# Fitting a nanobody to a Mut7-C RNase domain protein

An arginine juts from a helix of our target, a bacterial Mut7-C RNase domain-containing protein, and meets two aspartates on a 120-residue nanobody. Every structure here is modelled, and every effect on binding is a computational judgment rather than a measurement.

The target: MGDETDSPRFFCDAMLGGLARWLRAAGYDALYEYGIDDGELVRRAAAEGRTILSCDGPLFERNVIRSGQVRSLYVPQQSAKHDQLAFVLRELKLPLRSSRCMACGGELAELPRHAVLGEAPPLAFRHCERFWRCARCGKLLWRGTHWQKITRRLAELALSAGED

The starting nanobody: EVQVVESGGGLVQPGGSLRLSCAASGFTSSSDKPHMGWYRQAPGNQHERVAIIYGDGDTKYPDSVKGRFTISRDNAKNTGYLQMNSLKSEDTAVYYCAAVEFLLRPNVYWGQGTQVTVSS

Computed backbone of the complex, before any changes:
């Protein structure tokens, strides 16, 4: 164990959209497409060098998956999507990284407050100190109330990693 | 630079109380309240989480201390507190404070620990 690892990029199957969002919060480029069929998923993951995450057993019977030609991880179905995040991070021995855009997985670049005056909603501008823009989709982001729930779970994961 | 310093440990008899303090300073953002937690380690044991208070004020405790320990915070002083009541010999440990600051990733800061000894 202890091999050098690139920051993996993921492609989540149709049932793992919530996990894709959690992976983005944890700092990973994760794709998700509603309704994508297994053949197209495998083809695109192979073309882009993405690791497939799936809870669909039959997918793993495909030759390119069995041979390891396309990297993959079976993700057991869970009652809460944050349990699946912990599973993936533990199984692949992945650290928490700087969060990515929750909408698309793109990298975030911080903007000074004056640059978002007039674009940011007035309450967000008044109550938030820091703002970011997604380099991929252009969305403006800030840390609102929804992010508090995300940071709770990420904090628990970060603190649990120190328990070993 | 962020610093986390515990205080308030000591020797106490079974059934007694102690109040631990966790002074934190040097955070880079004032708009996101850090999460704060208390952990303990007794000789020969692994670290155990004994309390956490989130930025929004919610708390969690394991069953081993629930009802006896209370975590709180004073955001104006950037200080967390652990009130420990009805102490038992099993509570003897070094207690560590942790603070987690979120910018784009979680940054975890640990104190050096304070000894709590429960003995008759």
């Amino acid at each position: 164990m202890g091999d050098e690892t690139d920051s993996p990029r993921f492609f989540c199957d149709a049932m793992l959209g919530g996990l894709a969002r959690w992976l983005r919060a944890a700092g990973y480029d994760a794709l998700y497409e509603y309704g994508i069929d297994d053949g197209e998923l495998v083809r695109r993951a192979a073309a882009e060098g993405r690791t497939i995450l799936s809870c669909d057993g039959p997918l793993f019977e495909r030759n390119v998956i069995r041979s390891g030609q396309v990297r993959s991880l079976y993700v057991p179905q869970q009652s809460a999507k944050h349990d699946q995040l912990a599973f993936v991070l533990r199984e692949l021995k992945l650290p928490l990284r700087s969060s990515r855009c929750m909408a698309c997985g793109g990298e975030l670049a911080e903007l000074p407050r004056h640059a978002v005056l007039g674009e940011a909603p007035p309450l967000a501008f008044r109550h938030c100190e820091r703002f970011w823009r997604c380099a991929r989709c252009g969305k403006l982001l800030w840390r609102g109330t929804h992010w508090q729930k995300i940071t709770r779970r990420l904090a628990e994961l970060a603190l649990s990693a120190g328990e070993d | 630079e962020v610093q986390v310093v515990e205080s308030g440990g000591g020797l106490v008899q079974p059934g007694g109380s102690l109040r631990l303090s966790c002074a934190a300073s040097g955070f880079t953002s004032s708009s996101d309240k850090p999460h704060m937690g208390w952990y303990r380690q007794a000789p020969g044991n692994q670290h155990e989480r004994v309390a956490i208070i989130y930025g929004d004020g919610d708390t969690k405790y394991p069953d081993s201390v629930k009802g006896r320990f209370t975590i709180s915070r004073d955001n104006a002083k950037n200080t967390g507190y652990l009130q420990m009541n009805s102490l038992k010999s099993e509570d003897t440990a070094v207690y560590y404070c942790a603070a987690v600051e979120f910018l784009l990733r979680p940054n975890v800061y640990w104190g050096q620990g304070t000894q709590v000894t429960v003995s008759s």

Each mutant is built on the template, the best design so far. Mutations are always in the nanobody, and target residues are labelled as such. Numbering runs sequentially along each chain, without an antibody scheme.

## Tyr54→Arg

Tyr54, in the CDR2 loop, lies against target Arg152 and Glu156 and hydrogen-bonds to the latter. The Tyr54→Arg mutant shows poorer predicted binding. No reliable pose emerges, but a positive charge beside target Arg152 may be unwelcome.

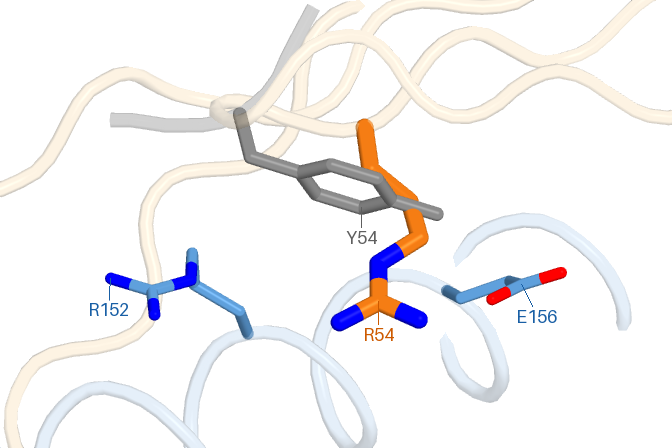
Tyr54→Arg near target Arg152 and Glu156, with the old side chain gray, the new orange and target residues blue. Here and below, any dashes link polar atoms that lie close in one sampled model; only those that persist from model to model count as bonds in the text.

## Asp56→Gly/Phe102→Leu/Leu104→Trp

CDR2's Asp56 forms a salt bridge with target Arg152. In CDR3, Phe102 touches target Thr151 and Leu154, while Leu104 meets target Ser98, Ser99 and Trp132. One would expect this mutant to bind far more weakly than the template. Its placement is uncertain; the missing charge or the bulky tryptophan could contribute.

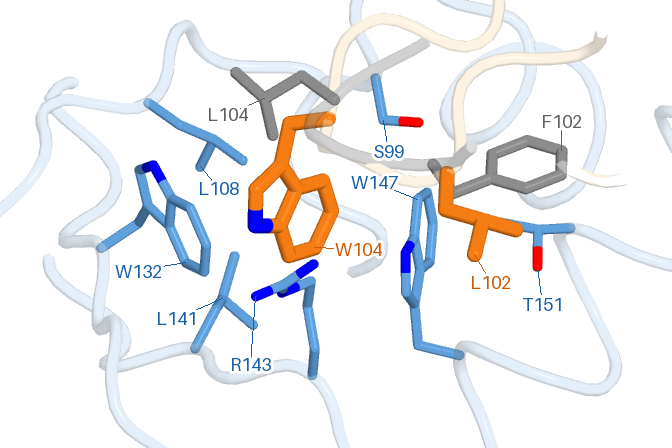
Leu104→Trp and Phe102→Leu, with target Ser99, Trp132 and Thr151.

## Ser31→Asn/Leu104→Ser

CDR1's Ser31 grazes target His127 and Glu129, while Leu104 adds backbone hydrogen bonds with target Ser99 to its packing. With both mutations installed, the nanobody is predicted to be an inferior binder. Asn31 reaches target Glu129, but Ser104 makes only a backbone hydrogen bond to target Ser98. Losing leucine's hydrophobic contact may be the cost.

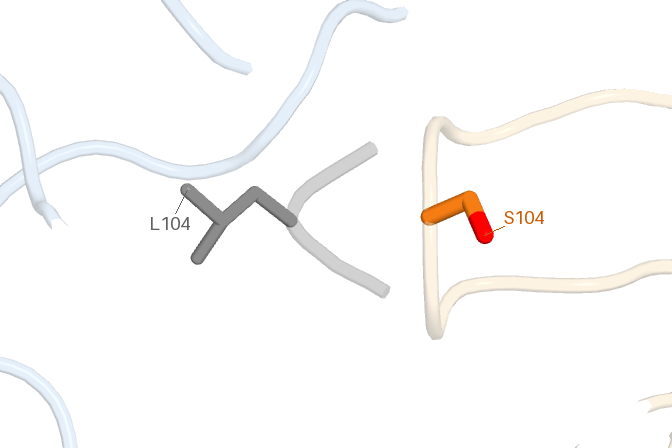
Leu104→Ser, with the old binder laid onto the new pose.

## Ser31→Asn/Leu104→Thr/Pro106→His

The same two positions change along with CDR3's Pro106, which rests on target Leu96 and Ala158. This mutant should, by prediction, bind less tightly than the template. There is no dependable pose to explain why, though removing a rigid proline may loosen the loop.

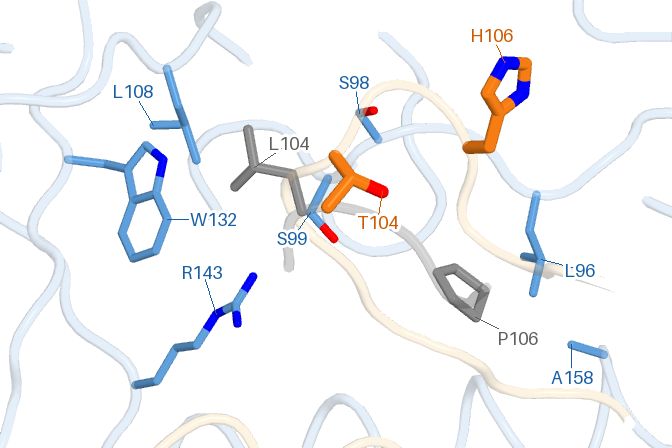
Leu104→Thr and Pro106→His, with target Leu96, Ser98, Trp132 and Ala158.

## Phe102→Ile

Phe102 sets its ring against Thr151 and Leu154 on the target helix. Following this mutation, the nanobody is computed to bind more strongly, and it becomes the template. Ile102 keeps both contacts and adds target Ala155, although Leu104 loses a hydrogen bond and Pro106 leaves target Ala158. Isoleucine's compact, branched hydrocarbon probably fits the helix better.

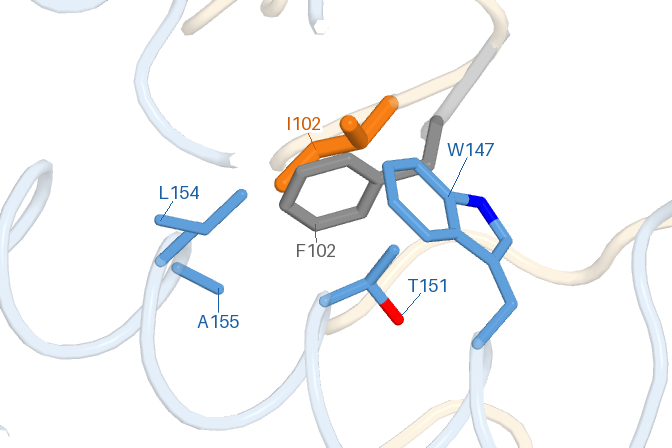
Phe102→Ile beside target Trp147, Thr151, Leu154 and Ala155.

## Ser30→Thr/Glu101→Gln

Neither Ser30 in CDR1 nor Glu101 in CDR3 holds a steady target contact in this template. The predicted outcome is an improvement, and both mutations carry forward. Thr30 and its neighbor Ser29 now hydrogen-bond to target Glu129, while Gln101 still has no steady partner. Better CDR1 anchoring is plausible, but neither mutation is tested alone.

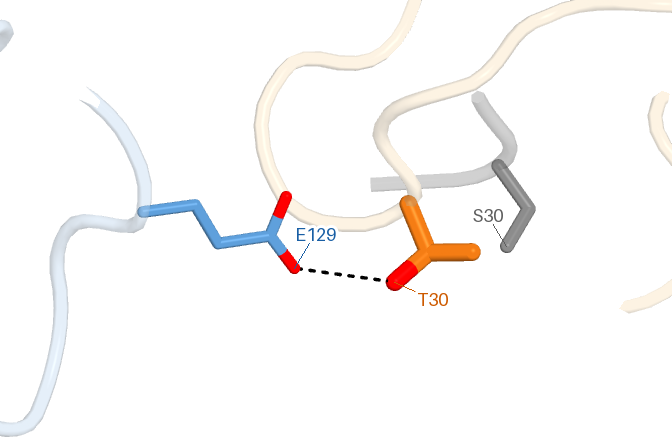
Ser30→Thr beside target Glu129.

## His35→Asp/Ile52→Val

CDR1's His35 hydrogen-bonds to target Thr151 and touches target Arg152 and Ala155; CDR2's Ile52 brushes target Leu159. The mutant shows much poorer predicted binding. No trustworthy pose results, but burying aspartate's charge against the helix could be costly.

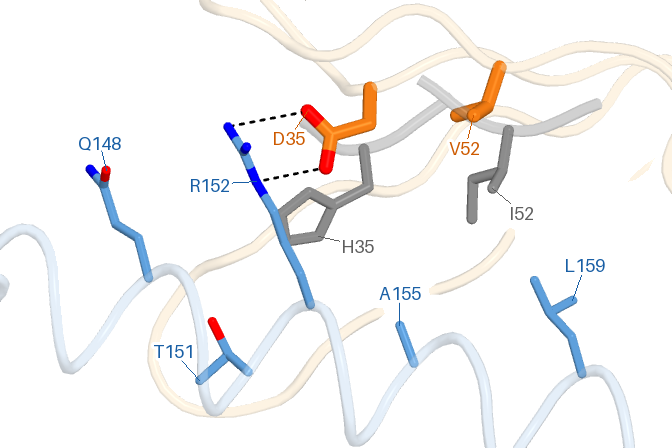
His35→Asp and Ile52→Val, with target Thr151, Arg152, Ala155 and Leu159.

## Asp32→Glu/His35→Asp/Leu103→Ala

Here His35 changes alongside CDR1's Asp32, which skims target Arg143, and CDR3's Leu103, which touches target Arg130 and makes a backbone hydrogen bond to target Arg143. One would expect far weaker binding. The pose is again unresolved, and suspicion falls on the recurring Asp35, without proof.

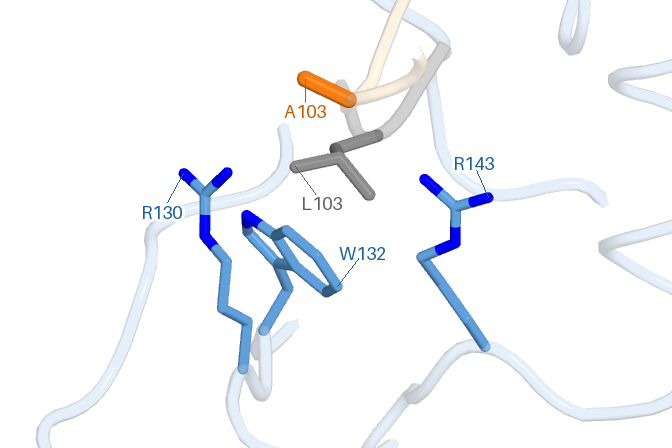
Leu103→Ala near target Arg130, Trp132 and Arg143.

## Tyr54→Phe/Leu103→Ala

Tyr54 contacts target Arg152 and hydrogen-bonds to target Glu156; Leu103 leans on target Arg130. With these mutations installed, the nanobody is predicted to be a far inferior binder. Phe54 touches both partners but lacks the bonding hydroxyl, and Ala103 keeps only its backbone bond. Ser29, His35 and Ile102 also lose hydrogen bonds, suggesting a general loosening.

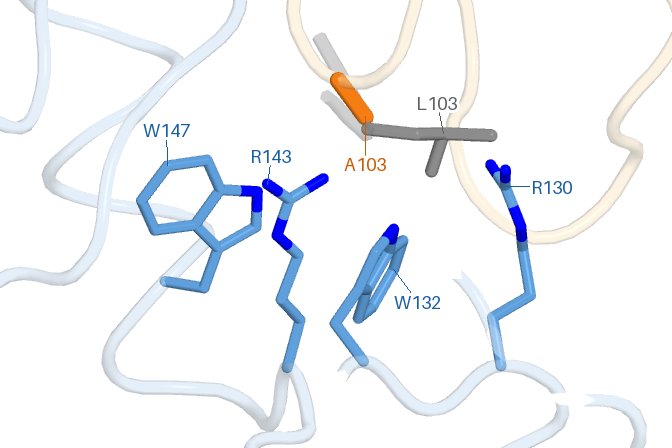
Leu103→Ala with target Arg130, Trp132, Arg143 and Trp147.

## Asp32→Glu/Ile52→Val/Asn107→Asp

Asp32 and Ile52 only graze target Arg143 and Leu159, respectively, and CDR3's Asn107 has no steady partner. This mutant should, in the model, bind more tightly than the template, which it replaces.

The pose shifts. Glu32 meets target Thr151, Tyr54 reaches target Ala155, and framework Arg49 engages target Glu163 and the backbone of target Leu159, while Ser29 and Ser31 release target Glu129. Val52 and Asp107 gain no contacts, so the benefit may come from reseating the whole nanobody.

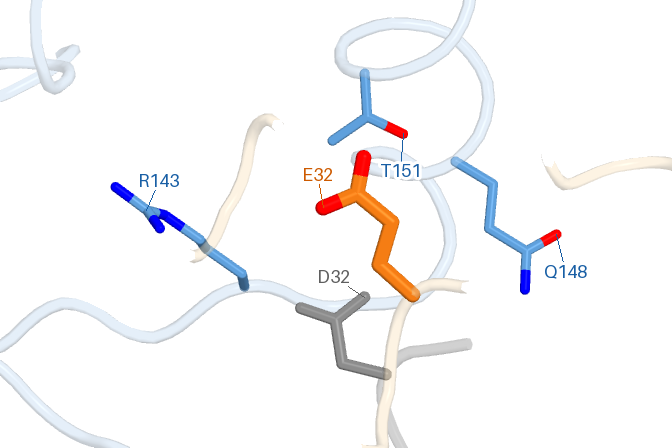
Asp32→Glu near target Arg143, Gln148 and Thr151.

## His35→Tyr/Asp58→Asn/Pro106→Asn

His35 now touches target Ala155, CDR2's Asp58 pairs with target Arg152, and Pro106 lies along target Leu96, Arg97 and Ser98. Following these mutations, the nanobody is computed to bind much more weakly. With no reliable pose, the lost charge and lost loop rigidity are only candidate explanations.

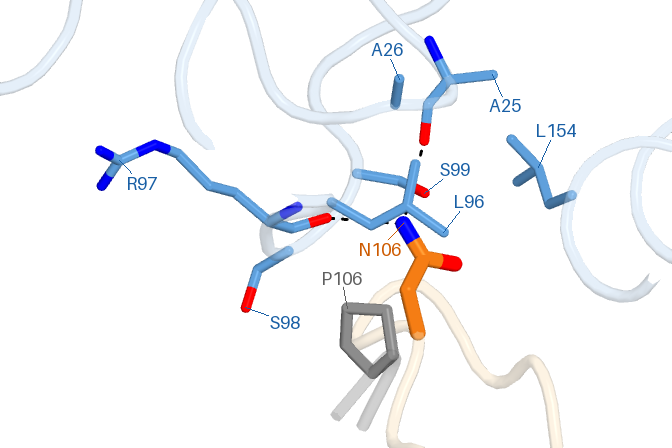
Pro106→Asn near target Leu96, Arg97 and Ser98.

## Lys60→Ile/Val108→Tyr

CDR2's Lys60 sits near the like charge of target Arg152, and CDR3's Val108 covers target Ala158 and Leu159. The predicted outcome is a steep decline. Ile60 finds no steady partner, Tyr108 holds only target Ala158, and Arg49 loses its bond to target Leu159. Disruption around that leucine may outweigh any relief from repulsion.

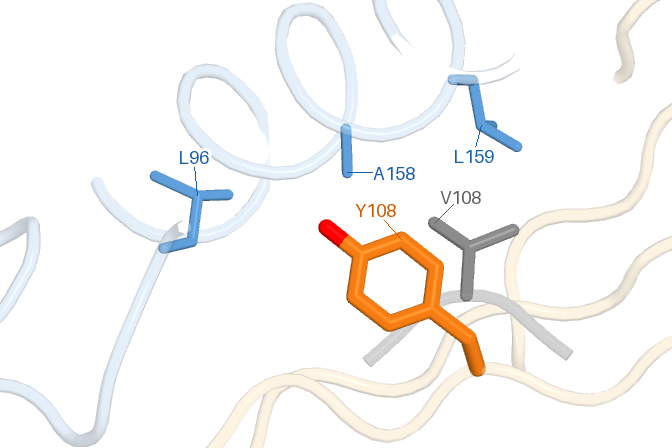
Val108→Tyr beside target Leu96, Ala158 and Leu159.

## Ile102→Phe/Pro106→Ile

Ile102 nestles against target Thr151, Leu154 and Ala155, while Pro106 holds the target's Leu96 loop. This mutant shows far poorer predicted binding. In a shifted pose, Phe102 meets target Arg143, Trp147 and Thr151, and Ile106 takes over target Leu154 and Ala155. CDR3 seems to slip out of register.

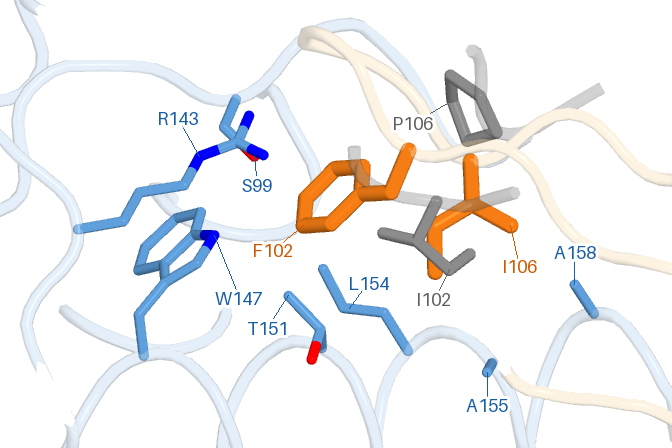
Ile102→Phe and Pro106→Ile, with target Trp147, Thr151, Leu154 and Ala155.

## Val100→Leu/Ile102→Thr

CDR3's Val100 touches target Leu159, just along the helix from Ile102's partners. One would expect this mutant to bind much more weakly. Leu100 adds target Ala158, but Thr102 loses target Thr151. Threonine may be too small and polar here, or leucine too large.

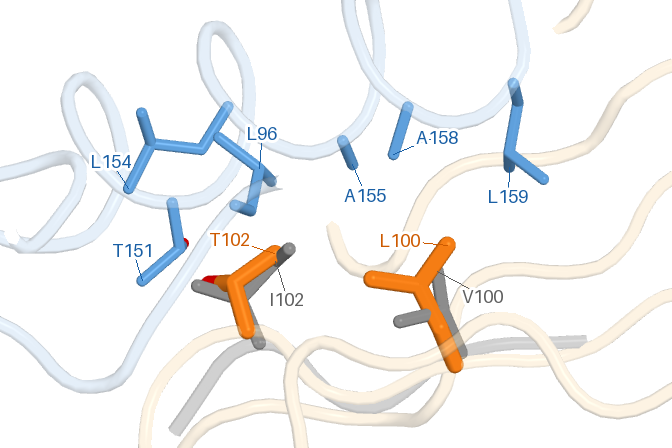
Ile102→Thr and Val100→Leu, with target Thr151, Leu154, Ala158 and Leu159.

## Leu103→Ile

Leu103 fits against target Arg143, Trp147 and Thr151. With isoleucine installed, the nanobody is predicted to be an inferior binder. Ile103 makes a backbone hydrogen bond to target Arg143 but leaves the helix for target Arg130 and Trp132. Branching closer to the backbone probably suits this spot less well.

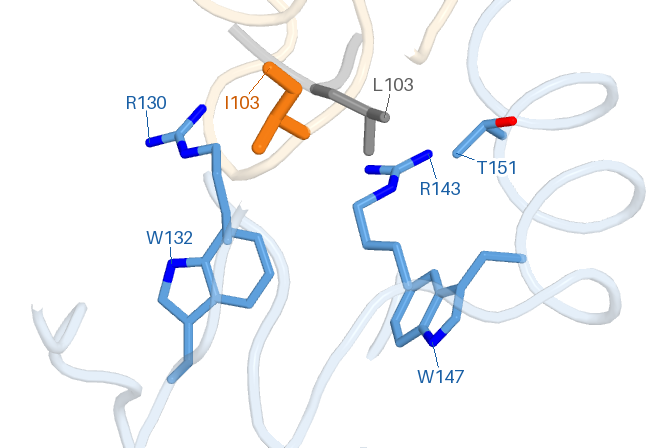
Leu103→Ile among target Arg130, Trp132, Arg143, Trp147 and Thr151.

## Ala98→Ile/Val100→Ile

Both CDR3 residues face target Leu159, with Ala98 hardly reaching it. This mutant should, by prediction, bind far less tightly than the template. Both isoleucines contact that leucine, but the pose moves, and Arg49 loses its hydrogen bond there and its packing against target Glu163. The extra bulk may displace the helix.

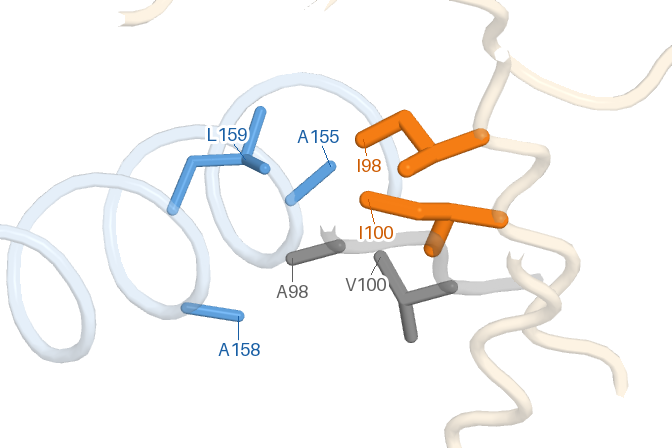
Val100→Ile and Ala98→Ile beside target Ala155, Ala158 and Leu159.

## His35→Tyr/Tyr54→Phe/Leu103→Ile

His35 touches target Ala155, Tyr54 spans target Arg152, Ala155 and Glu156, and Leu103 meets target Arg143, Trp147 and Thr151. Following these mutations, modelled binding is much weaker. Tyr35 gains a hydrogen bond to target Thr151, but Phe54 leaves target Ala155 and Ile103 makes only glancing contacts. Those losses may outweigh the gain.

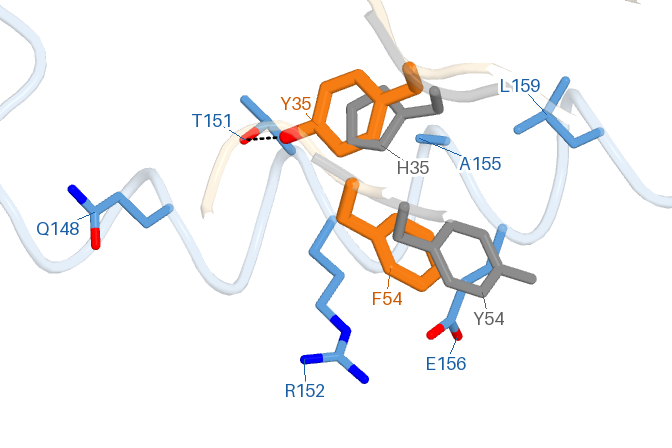
His35→Tyr and Tyr54→Phe, with target Thr151, Arg152, Ala155 and Glu156.

## What this target wants

The best design carries Ser30→Thr/Asp32→Glu/Ile52→Val/Glu101→Gln/Phe102→Ile/Asn107→Asp. It is predicted to bind far better than the starting nanobody, with a confidently modelled interface.

Its sequence: EVQVVESGGGLVQPGGSLRLSCAASGFTSTSEKPHMGWYRQAPGNQHERVAVIYGDGDTKYPDSVKGRFTISRDNAKNTGYLQMNSLKSEDTAVYYCAAVQILLRPDVYWGQGTQVTVSS

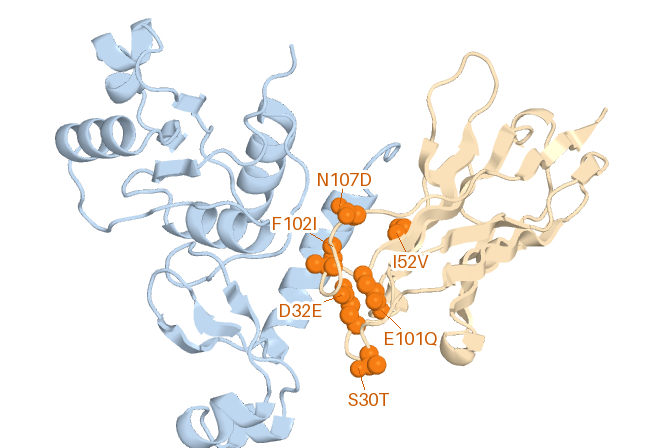
The final complex, with the target pale blue, the binder pale orange and side chains that differ from the start as orange spheres.

The predictions favor closely sized hydrophobic side chains along the target helix from Trp147 to Leu159. Single mutations give the clearest evidence: isoleucine over phenylalanine at nanobody position 102, and leucine over isoleucine at 103. Valines at 100 and 108 cover target Leu159, while Pro106 lies on the neighboring target loop.

Around that core, the favored design places His35 and Tyr54 against the helix and offers Asp56 and Asp58 to target Arg152. Framework Tyr39 and Arg49 hydrogen-bond to the backbone of target Leu159, and Arg49 also pairs with target Glu163.

The predictions argue against arginine at nanobody position 54. Less directly, since these mutations come in groups, they also discourage extra bulk facing target Leu159, neutralizing the CDR2 aspartates, and replacing His35, Leu104 or Pro106.